# Fitting a nanobody to a bacterial excisionase

How do you bind a surface where greasy side chains sit among charges of both signs? Our target, a bacterial excisionase family DNA binding protein, poses that problem at a largely helical site that mixes leucine, alanine and methionine with glutamate, lysine and arginine. Covering nonpolar surface usually pays, while stripping water from a charge has a cost.

Here is the target: MKLLTVQDVADAMKVSEKTVRRLIKRGDLAAYKVGERGQLRVKECDLEGYLEAQRVEVGSTGEANAEGTESGE

And here is the starting nanobody: QLQLVESGGGLVQAGGSLRLSCTASGSADNMGWFRQGPGKEREFVAVILQKIDFAYYVDSVKGRFTISRDNAKNTLYLQMNSLKSEDTAVYYCAAIENMLSGRPDYWGKGTRVTVSS

Every structure and binding change here comes from a computational model judging predicted interfaces, with nothing measured. Residues are numbered sequentially along each chain, without an antibody numbering scheme. Each step makes one or more swaps in the best design so far.

## 1. N30Q

We begin with N30Q, and predicted binding is sharply reduced. The binder's N30 makes a hydrogen bond to the backbone of target A12. Glutamine offers the same amide one carbon farther out, yet the variant cannot be placed reliably on the target. A backbone partner has little freedom to adjust, so reach may be critical. N30 stays.

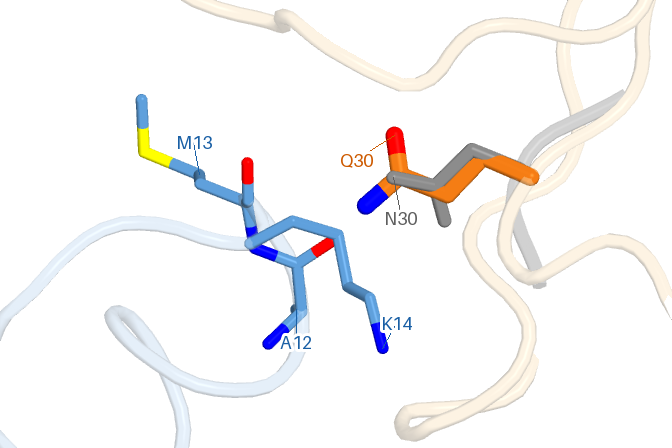
N30Q laid onto the earlier pose near target A12, M13 and K14, with the old side chain gray, the new one orange and target residues blue. Only one of the repeated predictions is pictured each time, with dashes for its possible hydrogen bonds; the description keeps to bonds found in a majority of the models.

## 2. Y56Q

Y56Q is strongly favored by the calculation. The binder's tyrosine rests against target E48 and E52. Glutamine keeps touching E48 and forms hydrogen bonds to that residue's backbone and to target R55, which plausibly suits so polar a stretch of helix.

Elsewhere, binder N98 now meets target K14 and binder M99 meets target L51, while the salt bridge from binder K62 to target E48 goes. The gain may therefore involve a wider resettling. We carry Q56 forward.

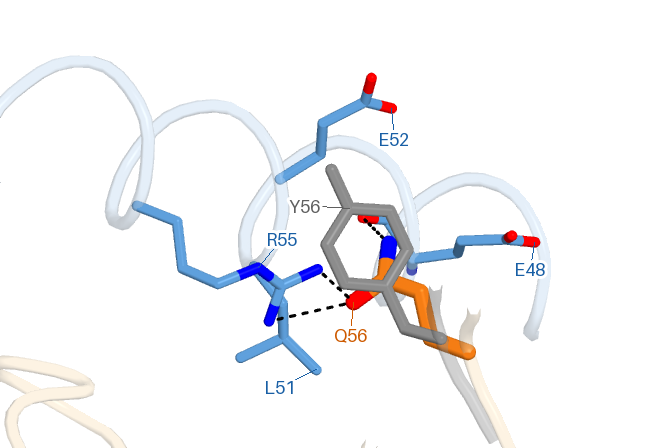
Y56Q with target E48, L51, E52 and R55.

## 3. S101R

With S101R, the nanobody is predicted to bind much more weakly. Its serine only grazes target V58, and arginine finds no lasting partner. Meanwhile binder N98 loses target K14, and binder L100 loses target T19. Perhaps the longer side chain disturbs the surrounding loop in this particular design. We keep serine.

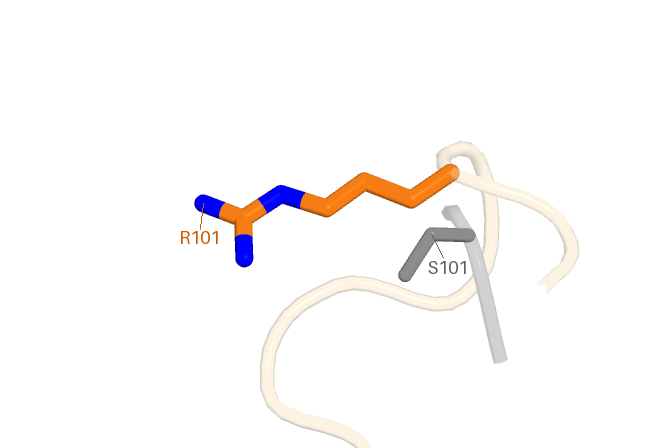
S101R, with no target residue close enough to be drawn.

## 4. N98E/M99W/S101F

N98E/M99W/S101F scores far below the best design so far. Beforehand, binder N98 lies against target K14, and binder M99 touches target M13 and L51 while sharing a main-chain hydrogen bond with M13. Binder S101 is peripheral. Afterward, no dependable binding arrangement emerges. An added charge and two bulky aromatic groups may be more than this loop can accommodate, but we cannot single out a swap. All three are dropped.

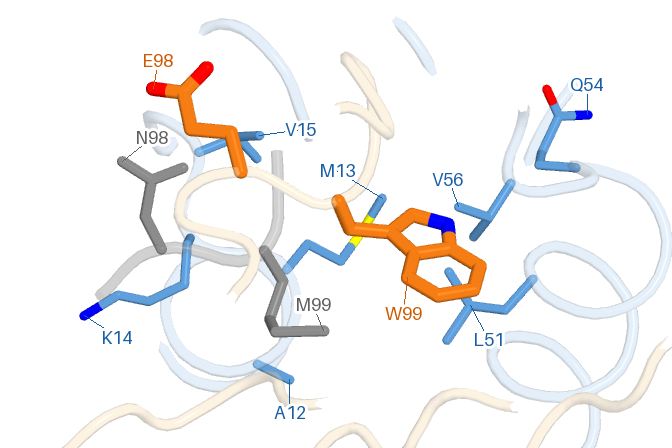
M99W and N98E with target residues including M13, K14, V15 and L51.

## 5. F54N

The calculation heavily disfavors F54N. The binder's F54 leans on target E44 and E48, and with asparagine there the position of the nanobody becomes uncertain. Why might a polar group fare badly beside two acids? Glutamate has a hydrocarbon stem beneath its charge, and a short amide probably covers those stems poorly. The swap is discarded.

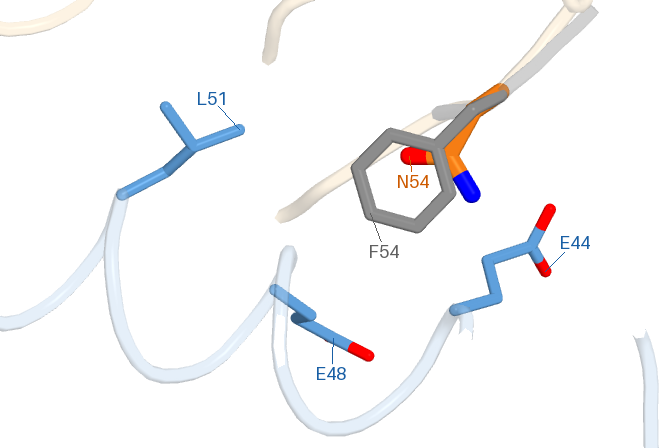
F54N laid onto the earlier pose, beside target E44, E48 and L51.

## 6. N30R

Next comes N30R, which greatly reduces predicted binding. The compact amide that bonds to the backbone of target A12 becomes a long, positive side chain, and the model no longer settles on a complex. Repulsion from nearby target K14 is conceivable, but neutral glutamine also fares badly, so length is the simpler inference. We retain asparagine.

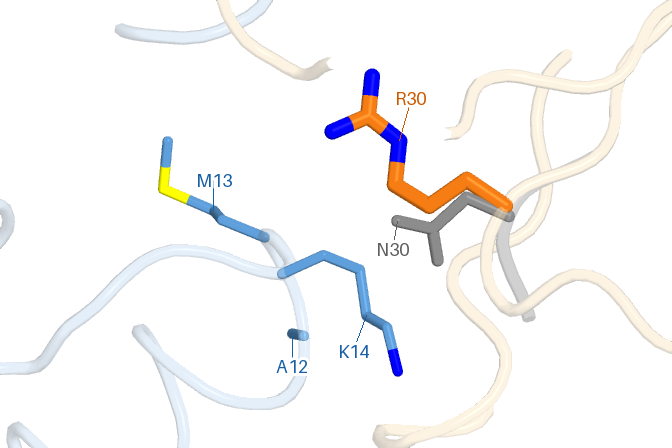
N30R superimposed on the earlier pose, with target A12, M13 and K14.

## 7. N30K

N30K scores far below the best design so far. Lysine is slimmer than arginine, but it too yields no trustworthy placement, and we set it aside. All three replacements are longer than asparagine, which suggests that the hydrogen bond to the backbone of target A12 calls for a short polar side chain.

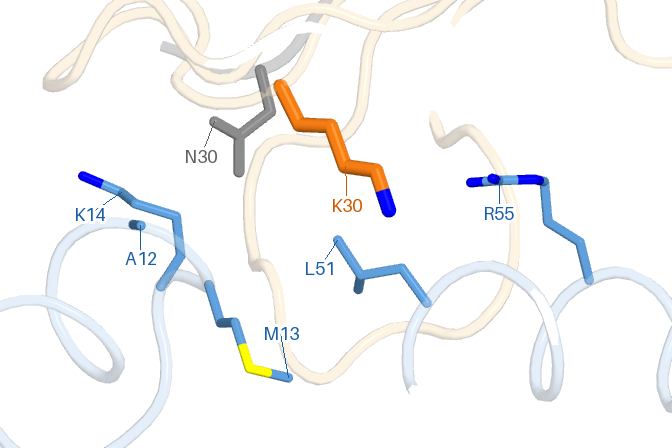
N30K laid onto the earlier pose, among target A12, M13, K14, L51 and R55.

## 8. N98D

For N98D, predicted binding falls steeply. The binder's N98 sits against target K14, so you might expect an acid of nearly the same shape to gain a salt bridge. Instead, the complex becomes too uncertain to interpret. Aspartate lacks the amide's hydrogen bond donor and costs more to dehydrate, but the contacts do not establish the cause. N98 remains.

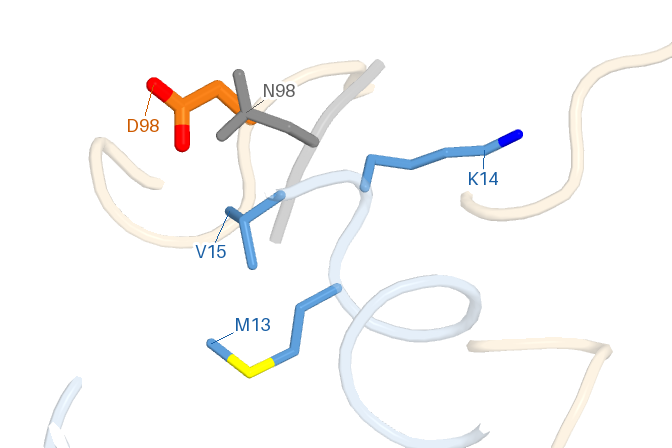
N98D beside target M13, K14 and V15.

## 9. Q56H

The Q56H variant is predicted to bind more weakly. Histidine touches target E48 and E52 and makes hydrogen bonds to both. It gives up glutamine's bonds to the target's E48 backbone and R55, however, and binder I52 parts from target D8. Bonds to mobile, well-hydrated acids may be worth less than the ones they replace. We continue with glutamine.

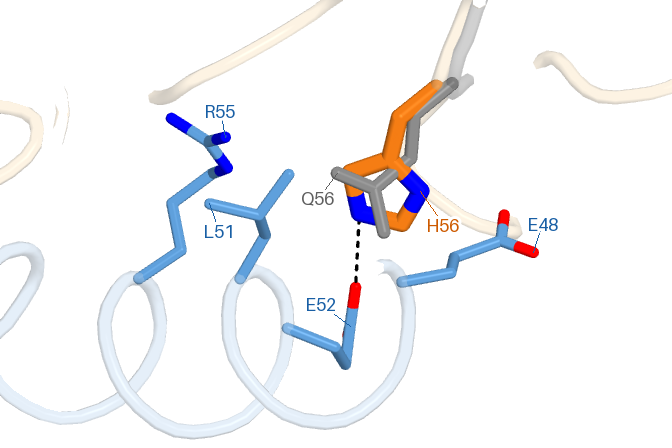
Q56H with target E48, L51, E52 and R55.

## 10. V47Y

V47Y is strongly disfavored by the calculation. This valine in the binder's framework only brushes target R55, and with tyrosine no convincing complex is found. A light contact need not mean spare room: the ring might crowd the target helix or the nanobody's own side chains. Valine is kept.

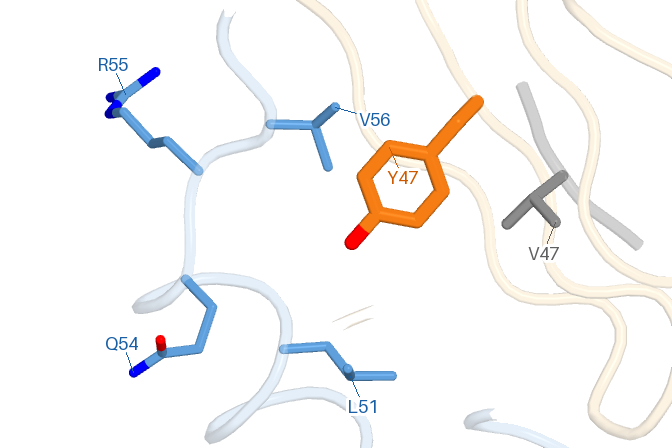
V47Y near target L51, Q54, R55 and V56.

## 11. D29T/I52L/F54K

Together, D29T/I52L/F54K reduce predicted binding by a wide margin. All three sites are engaged beforehand. Binder D29 forms a salt bridge with target K14, binder I52 nestles against target L4, D8 and A12 with a backbone hydrogen bond to target K2, and binder F54 covers target E44 and E48.

The variant has no reliable docking geometry. The lost acid, the shifted branch point or the new positive charge could each be responsible, and none goes forward.

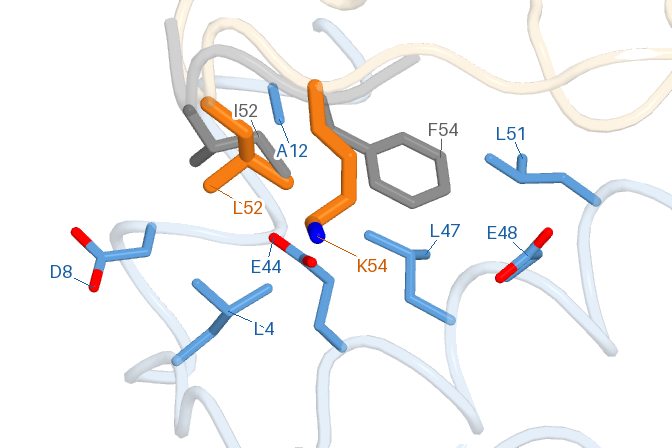
I52L and F54K laid onto the earlier pose, with target residues including L4, D8, A12, E44 and E48.

## 12. F54L

With F54L, predicted binding is improved. Leucine lies against target E44 and E48, just as phenylalanine does. Around it, binder L49 gains contact with target A12, while binder I52 loses target D8 and binder M99 loses target L51.

Compare this with asparagine in step 5. The position seems to want a nonpolar side chain, and leucine may fit more comfortably than a rigid ring. L54 joins Q56 in the best design so far.

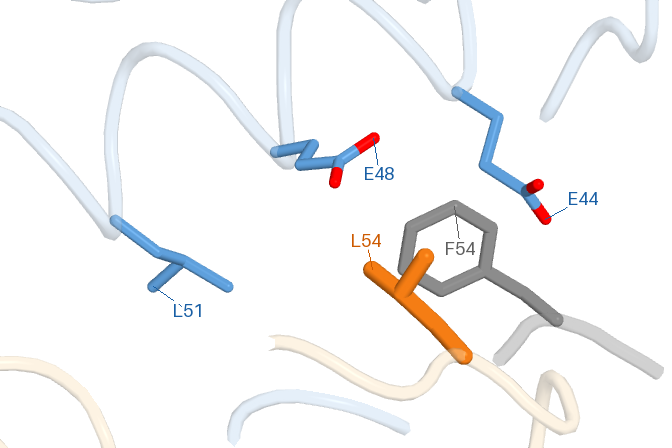
F54L beside target E44, E48 and L51.

## 13. Q56Y/G102R/R103W

The combination Q56Y/G102R/R103W scores above the best design so far. Binder Y56 trades glutamine's hydrogen bonds for close contact with target L51, E52 and R55. Where glycine has no persistent partner, binder R102 makes a backbone hydrogen bond to target R55 and touches target V58. Binder W103 gives up arginine's hydrogen bond and contact with target T69 and finds no stable replacement.

Nonpolar contacts shift too: binder L54 reaches target L47, and binder L100 leaves target T19 and gains target M13 and V15. Binder K51 loses target D11.

Notice that tyrosine returns, although replacing it is strongly favored in step 2. Its value may depend on neighbors such as binder L54, or the other swaps may outweigh its cost. This step cannot apportion credit, and all three are carried forward.

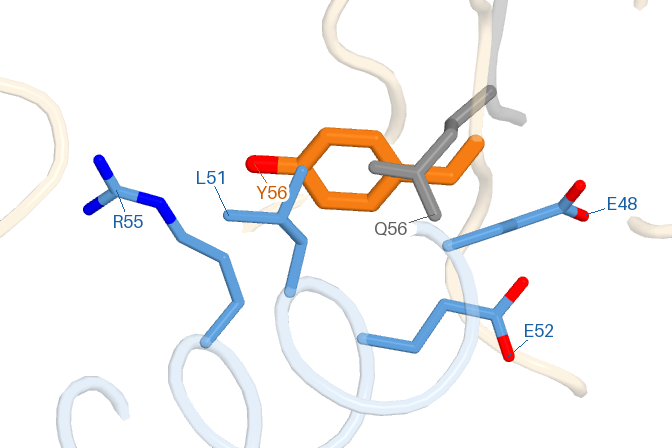
Q56Y with target E48, L51, E52 and R55.

## 14. S101R

In this background, S101R leaves predicted binding essentially unchanged. Serine skims target Q54 and R55, and arginine makes only glancing contact with target R55, A66 and T69. The heavy penalty of step 3 is absent, possibly because the loop now has different residues next door. Arginine gains no firm partner in either setting, and serine stays.

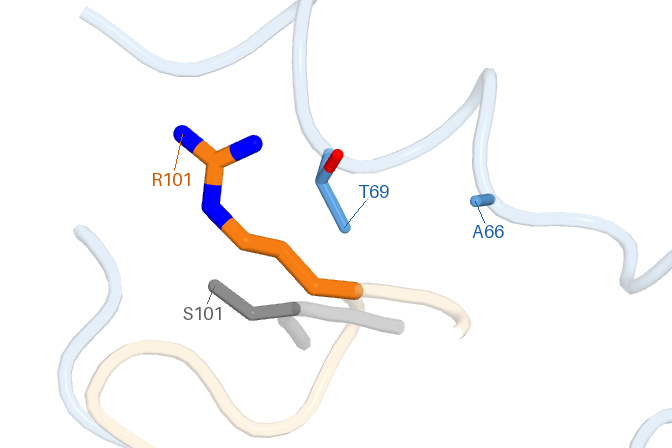
S101R near target A66 and T69.

## 15. R102G

The reversal R102G scores about level with the best design so far. The hydrogen bond to target R55 survives, since it uses the binder's backbone, while the contact with target V58 goes. Binder Y56 gains a hydrogen bond to target R55, binder L100 shifts from target M13 and V15 back to T19, and binder D59 no longer sits near the like charge of target E52.

The arginine side chain thus appears dispensable, which points to Y56, W103 or their combination for the gain in step 13. With no advantage to glycine, we keep R102.

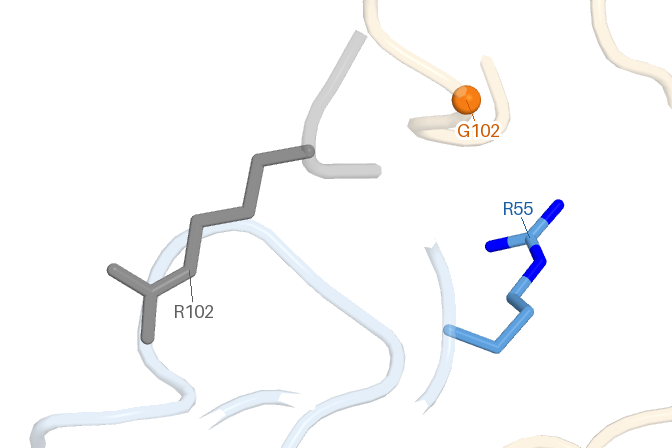
R102G beside target R55, with the old binder laid onto the new pose.

## 16. S101K

S101K makes little difference to predicted binding. Lysine merely brushes target R55. Binder D59 escapes its closeness to target E52, but binder L100 loses target L23, and those effects may offset each other. Once again a positive side chain finds nothing to hold here, so we stay with serine.

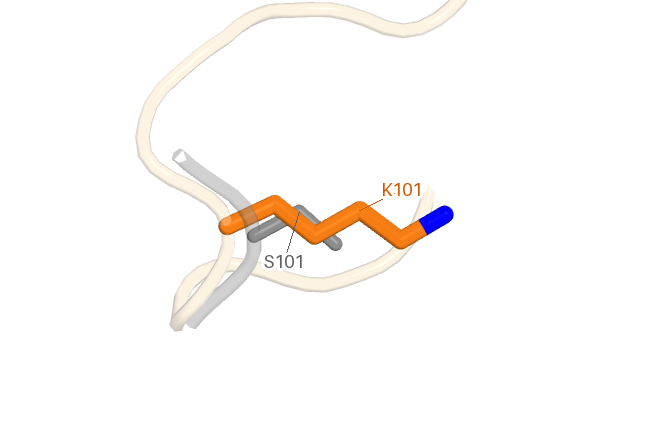
S101K, with no target residue near enough to be drawn.

## 17. K51W/Y56R/R102Y

With K51W/Y56R/R102Y, the design is predicted to bind far more weakly. Before the swaps, binder K51 touches target A12, binder Y56 covers target L51, E52 and R55, and binder R102 engages target R55 and V58. After them, the model cannot seat the nanobody with any certainty. Tryptophan could crowd target A12, or the new arginine could repel target R55, but neither idea is tested alone. The set is dropped.

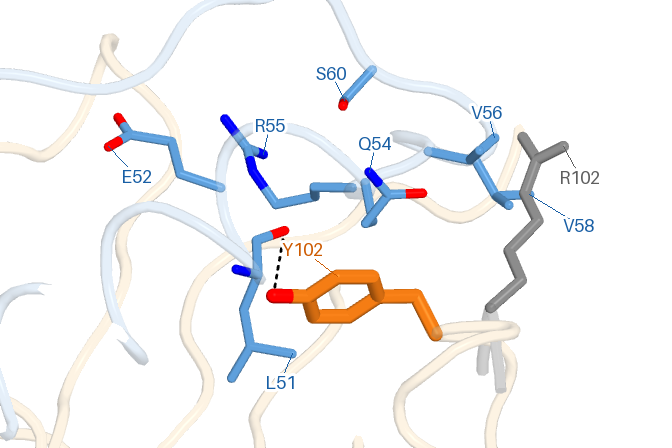
R102Y with target residues including Q54, R55, V56 and V58.

## 18. I96Y

I96Y is neither favored nor disfavored by the calculation. Either side chain only just reaches target R55. Binder Y56 picks up target E48, binder N98 picks up target K14 and V15, and binder D59 moves clear of target E52. Against that, binder L100 loses target M13 and Y50. Contacts seem to be redistributed without net benefit, and isoleucine stays.

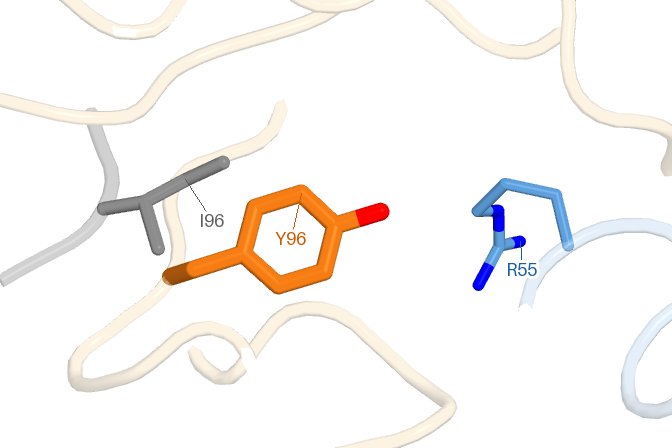
I96Y beside target R55.

## What this target wants

The best design overall comes from step 13 and is predicted to bind far more tightly than the start, with a confidently modelled interface. Because position 56 returns to tyrosine, its net swaps are F54L/G102R/R103W.

Here is its sequence: QLQLVESGGGLVQAGGSLRLSCTASGSADNMGWFRQGPGKEREFVAVILQKIDLAYYVDSVKGRFTISRDNAKNTLYLQMNSLKSEDTAVYYCAAIENMLSRWPDYWGKGTRVTVSS

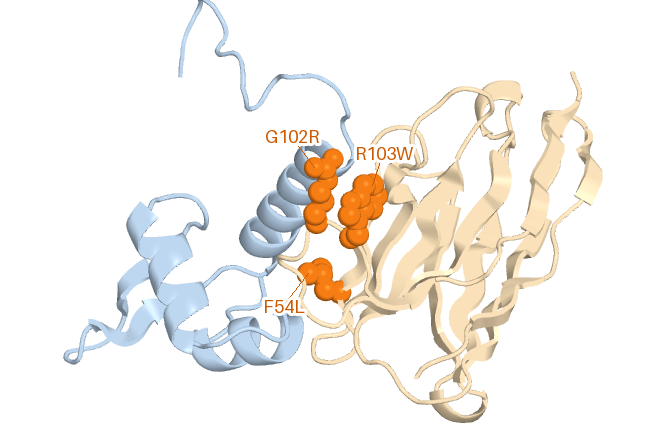
The whole final complex, with the target pale blue, the binder pale orange and side chains that differ from the start as orange spheres.

The predictions favor aliphatic side chains over the target's nonpolar patches. Binder L49 and I52 gather around target A12, binder M99 lies along target M13, and binder L100 contacts target M13, V15, L23 and Y50. The clearest evidence is at binder position 54, facing target E44, L47 and E48, where leucine scores above phenylalanine and asparagine far below it.

Around those patches, they favor closely fitted polar groups. Keep binder N30 for its bond to the backbone of target A12, and prefer asparagine to an acid at binder position 98. The final model also has salt bridges from binder D29 to target K14 and from binder K62 to target E52, and backbone hydrogen bonds from binder M99 to target M13 and binder R102 to target R55, though their individual worth is untested.

Binder position 56 must be judged in context: glutamine scores above tyrosine and histidine alongside F54, yet tyrosine belongs to the best combination. In that design, binder position 102 accepts arginine or glycine, and position 96 accepts isoleucine or tyrosine. The predictions argue against lengthening the binder's residue 30, putting tyrosine at 47, or adding positive charge at 101, which is neutral at best.